Review of a minibinder against a bacterial DUF3126 protein

The target is a DUF3126 domain-containing protein from bacteria.

Target sequence: MNPYEIKKLNVYFKRMFGSGIDIKPRVNQTDSVEVFINSEFIGLIYKDDEDGEISYNFSMSILNDDL

Starting binder sequence: GKNKYDAIVRIRYEDGSRDYATYSVNADLSFEELKEELEELAKEIYEMLKKKGIKVRSVHITPLPYPSSAPPKLSLEEMKQALKEKLEALQ

All structures and binding effects described here are computed predictions, not experimental findings.

1. S24A, in the binder's second strand, gives a better predicted binder than the starting design. Serine hydrogen-bonds to target R26, whereas alanine rests against target Q29. Binder T62 and L64 also engage target S61, and binder Y66 meets target Y46, so the small methyl group may let the surfaces settle together more closely. The swap is carried forward.

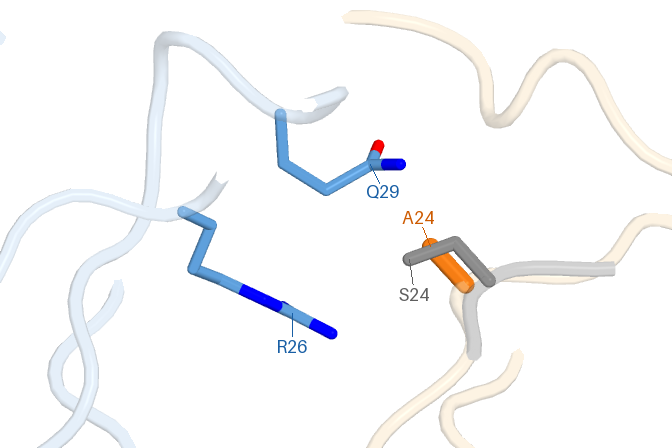
S24A with target R26 and Q29, showing the old side chain in gray, the new one in orange and target residues in blue. Only one of the repeated predictions is pictured each time, with dashes for its possible hydrogen bonds; the text follows the consensus of the predictions, so the two can differ.

2. S68V, in a binder loop, is predicted to be helpful when added to S24A. Valine gives up serine's hydrogen bond to target D31 but lies against both D31 and Y46. Binder I8 also reaches target L44, and binder R10 gains a hydrogen bond to target S61 as binder T62 and L64 let go of it. Better packing may outweigh the lost bonds. The best design so far now carries both swaps.

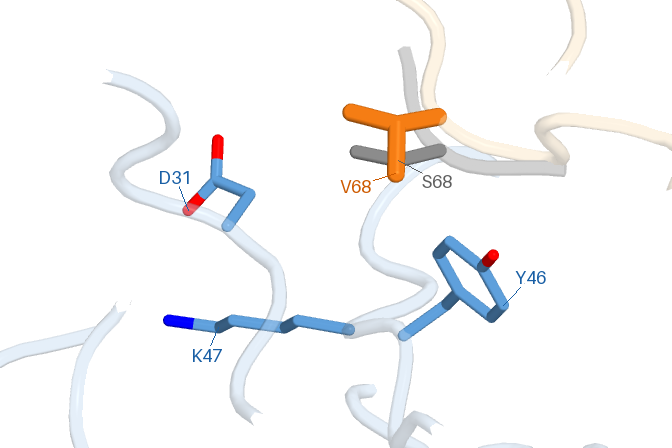
S68V with target D31, Y46 and K47.

3. T22I, in the second strand, is a large predicted loss against the best design so far. Threonine's hydroxyl hydrogen-bonds to target R26 and E34. Isoleucine touches target E34, F41 and L44 but cannot supply those bonds, which probably leaves the charged groups poorly partnered.

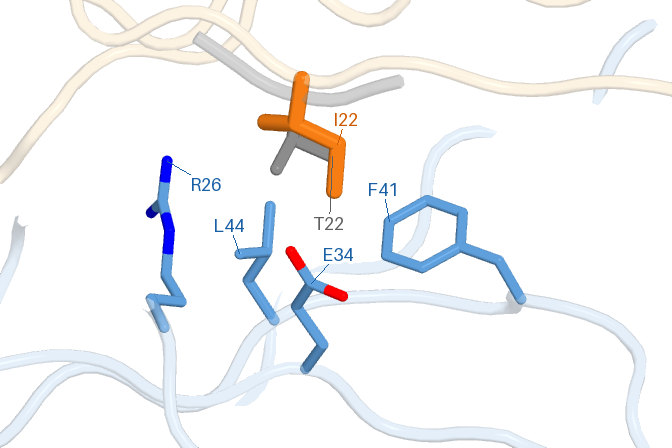
T22I with target R26, E34, F41 and L44.

4. N26D, further along that strand, makes a far poorer predicted binder. Neither side chain has a lasting contact with the target. Elsewhere, binder R10 loses a hydrogen bond to target S61 while other contacts form. The added negative charge may matter, but the contacts offer no clear explanation.

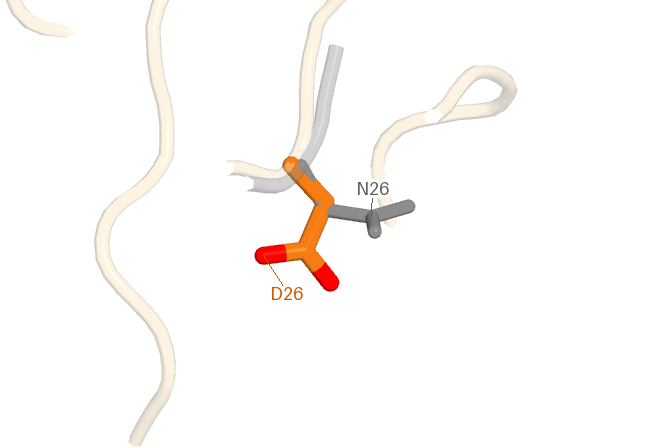
N26D, with no target residue near enough to draw.

5. L64E, in the third strand, is expected to hurt badly. Leucine only grazes target L44, Y46, S59 and S61, while glutamate hydrogen-bonds to S59. That bond, and new ones from binder Y66, may not repay the cost of placing a charge beside a partly nonpolar surface.

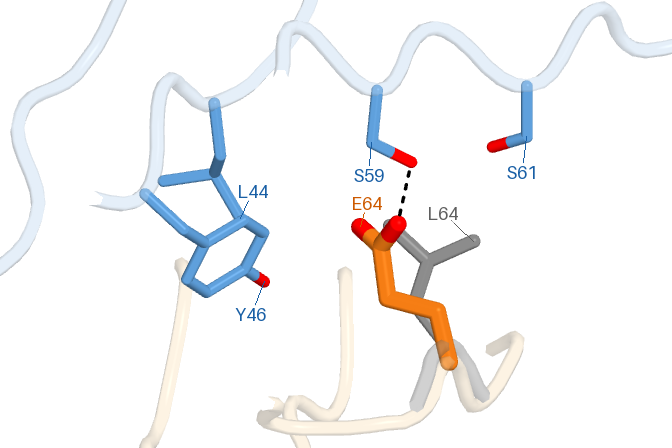
L64E with target L44, Y46, S59 and S61.

6. The loop mutant P71G is far inferior by the score. Proline makes no stable target contact, and glycine merely brushes target N28. The neighbouring binder backbone gains hydrogen bonds to target Q29 and D31, while binder I8 leaves target L44. Proline's value may lie in stiffening the loop, which flexible glycine cannot do.

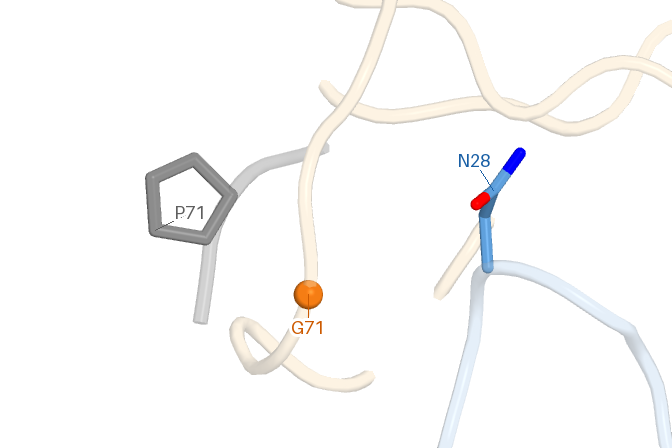
P71G with target N28, the old binder laid onto the new pose.

7. A89E, in the second helix, is predicted to be harmless, with no clear gain. Neither residue engages the target, which probably explains why a charge is tolerated here. The swap is not kept.

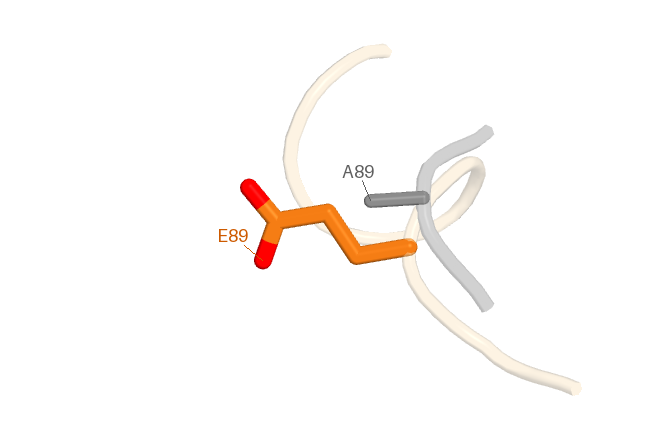
A89E, with no target residue close enough to show.

8. P67M, in the loop after the third strand, brings a large predicted loss. Methionine preserves proline's contact with target Y46 and extends to target N57, while binder I8 loses target L44. The extra reach seems a poor trade for a ring that restrains the backbone.

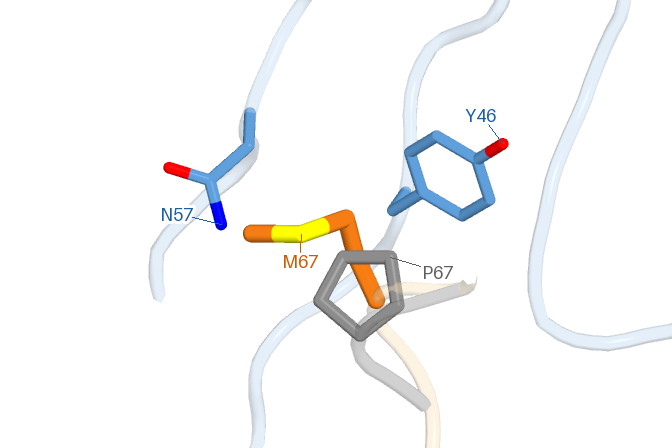
P67M with target Y46 and N57.

9. L64P is predicted to be very harmful. Like leucine, proline only skims the target, but binder P67 now loses target Y46, binder V68 loses target D31, and binder R10 drops a hydrogen bond to target S61. Proline lacks a backbone NH and suits strands poorly, so it may distort the third strand and the loop beyond.

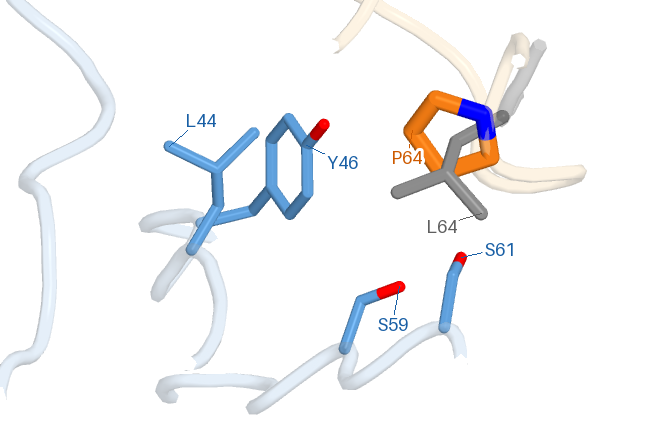
L64P with target L44, Y46, S59 and S61.

10. With P67I, the design is a much poorer predicted binder. Proline's firm contact with target Y46 gives way to glancing ones with target Y46 and N57. A branched hydrophobic residue apparently reproduces neither the ring's fit nor its hold on the loop.

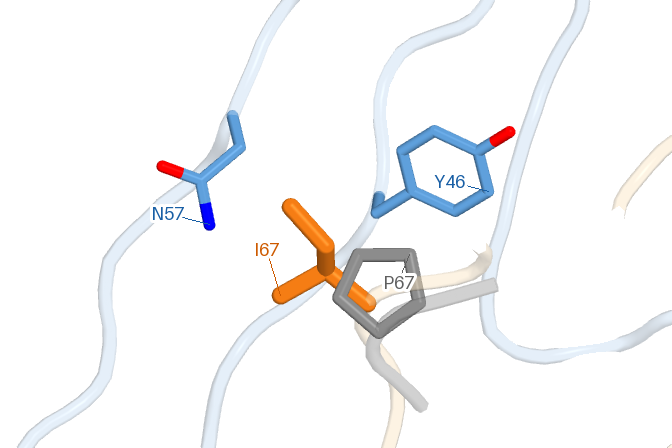
P67I with target Y46 and N57.

11. I8R, in the first strand, is far inferior by the score. Isoleucine sits against target F41 and L44, a hydrophobic patch likely to resist a long, charged side chain. The mutant cannot be placed reliably on the target, so its new contacts are unknown.

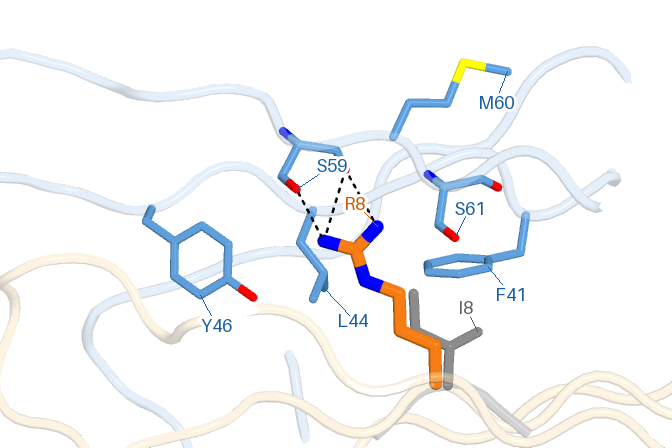
I8R with target F41, L44, Y46, S59, M60 and S61.

12. V68N leaves predicted binding about level with the best design so far. Valine's packing against target Y46 is exchanged for hydrogen bonds to target D31 and the backbone of target K47. This loop position seems to accept either packing or well-placed polar bonds. Valine stays.

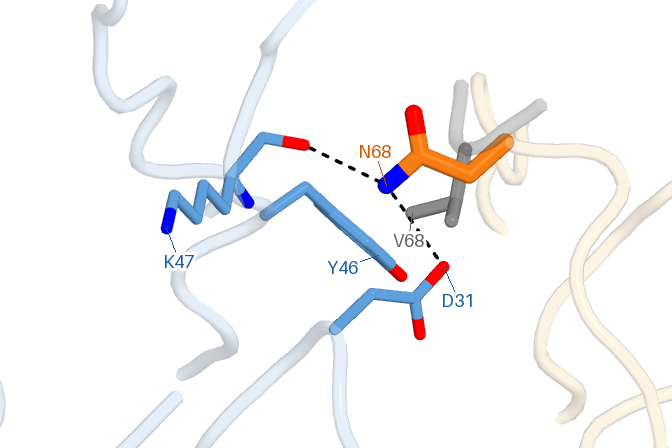
V68N with target D31, Y46 and K47.

13. R10V, in the first strand, is expected to hurt. Arginine hydrogen-bonds to the side chain and backbone of target S61 and lies along target L63, whereas valine retains only L63. Binder Y20 also shifts from target E34 and F36 toward E40. Arginine's length and polar tip both appear useful.

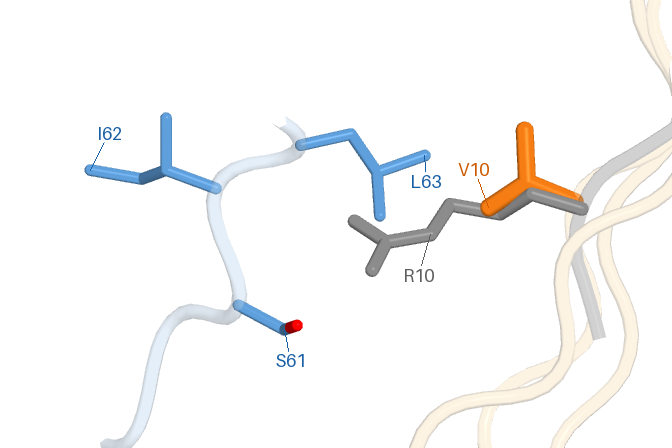
R10V with target S61, I62 and L63.

14. P67F is a large predicted loss. Phenylalanine still meets target Y46, so that contact alone is not enough. As with methionine and isoleucine here, binder I8 parts from target L44, and the likeliest shared cause is the loss of proline's control over loop shape.

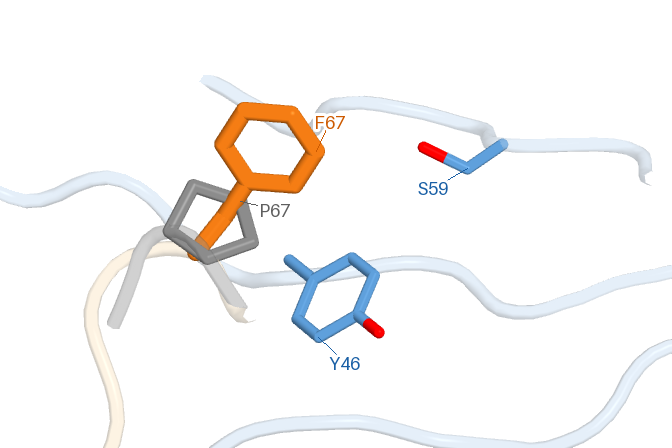
P67F with target Y46 and S59.

15. L64F yields a far poorer predicted binder. The ring presses against target S59 and S61, which leucine only approaches, and binder Y66 gains a hydrogen bond to target D31. These added contacts do not explain the result, though the ring may be too bulky for this part of the strand.

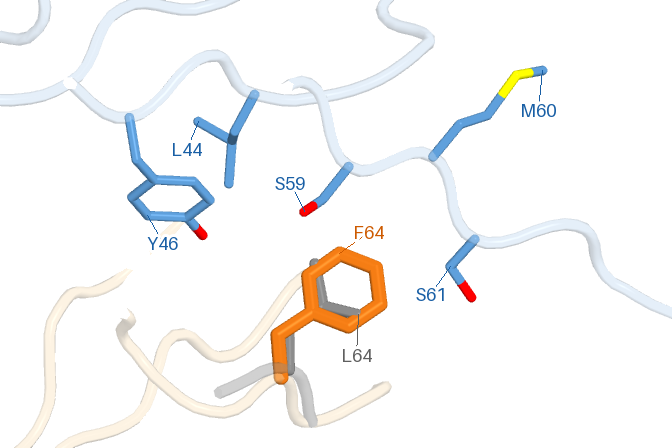
L64F with target L44, Y46, S59, M60 and S61.

16. H60V, in the third strand, is predicted to be harmful. Valine keeps histidine's packing against target L63 but cannot hydrogen-bond to target D65. With no other contact changing, the missing bond is the likely cause.

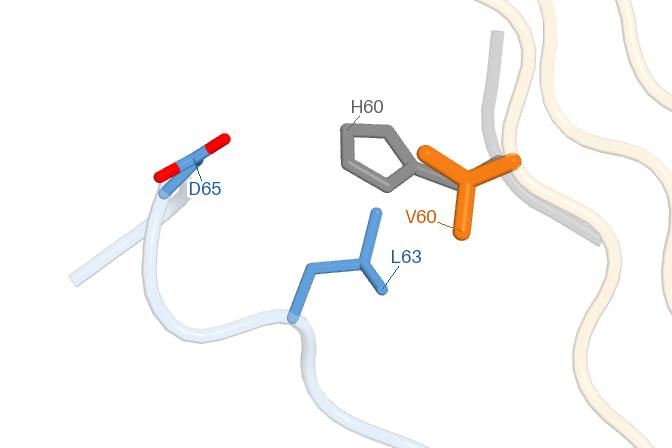
H60V with target L63 and D65.

17. H60Y is predicted to be neutral. Tyrosine, like histidine, lies against target L63 and hydrogen-bonds to target D65, and it adds packing against D65. Set beside the valine result, this suggests that the position wants a ring able to donate a hydrogen bond. Histidine is retained.

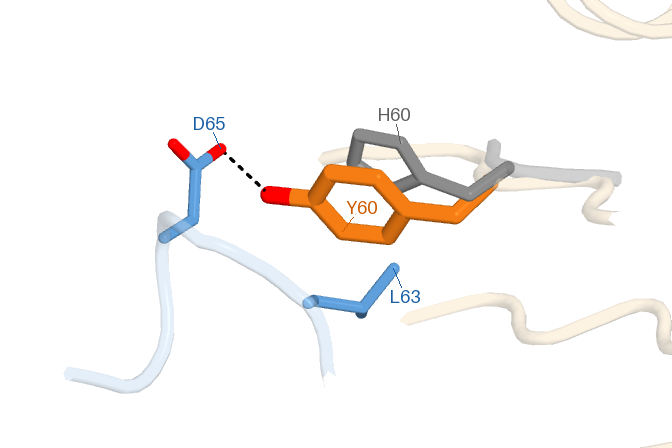
H60Y with target L63 and D65.

18. L64R is expected to hurt severely. Arginine replaces leucine's light contacts with a hydrogen bond to target S59, and binder Y20 loses its packing against target E34. Since either charge, an aromatic ring and proline all fare badly, leucine's particular size and nonpolar shape probably matter, perhaps to the binder's own fold as well.

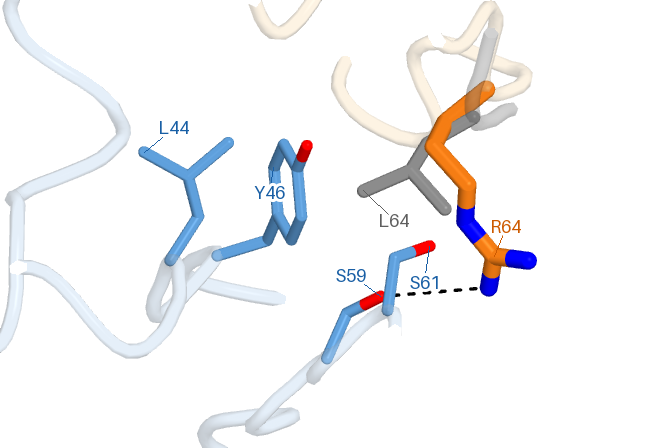
L64R with target L44, Y46, S59 and S61.

19. The loop mutant Y66S is inferior by the score. Tyrosine rests against target Q29 and Y46, while serine scarcely reaches Y46. New contacts from binder T62 and L64 around target S59 and S61 apparently cannot make up for the lost aromatic surface.

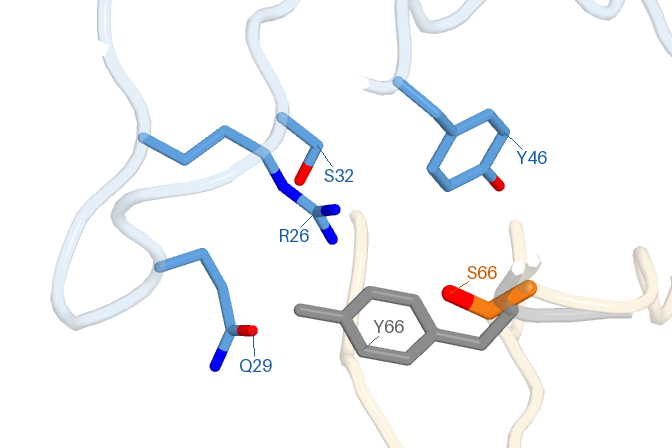
Y66S with target R26, Q29, S32 and Y46.

The best design overall is mutant 2, which carries S24A and S68V. It is a far better predicted binder than the start, and its interface is modelled with confidence.

Final binder sequence: GKNKYDAIVRIRYEDGSRDYATYAVNADLSFEELKEELEELAKEIYEMLKKKGIKVRSVHITPLPYPVSAPPKLSLEEMKQALKEKLEALQ

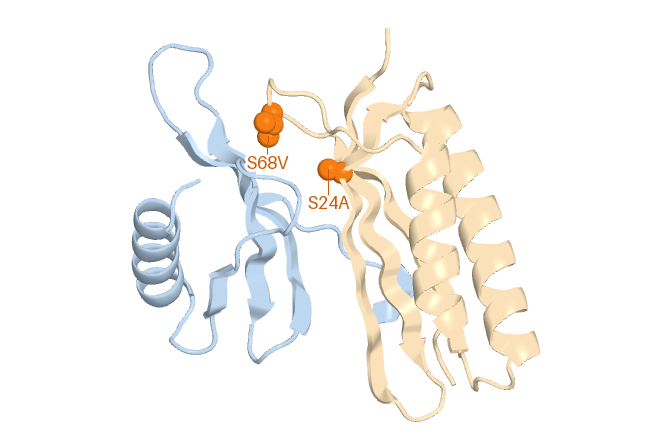
The final complex, with the target in pale blue, the binder in pale orange and the side chains changed by S24A and S68V as orange spheres.

The predictions favor a binder whose strands cover the target's hydrophobic patch and supply polar partners around it. Binder I8 offers a nonpolar side chain to target F41 and L44. Binder T22 provides a hydroxyl for target R26 and E34, binder R10 a long hydrogen-bond donor for target S61, and histidine or tyrosine at binder position 60 a polar ring for target L63 and D65. In the final model, binder Y20 also covers target E34, F36 and F41, and salt bridges join binder D6 to target R26, binder R12 to target D66, and binder R18 to target E40 and D66. No swap tests Y20 or these salt bridges directly.

Around target Q29, D31 and Y46, the predictions favor a binder with a small alanine at 24, an aromatic residue at 66, proline at 67, and valine or asparagine at 68. They also favor keeping binder N26, L64 and P71, although these have little or no contact with the target.

They argue against a positive charge at binder position 8, aliphatic replacements for the hydrogen-bonding residues at 10, 22 and 60, and removal of the prolines at 67 and 71. An added contact is not enough to justify a swap, since several mutants at 64 and 67 gain one and are still much poorer predicted binders.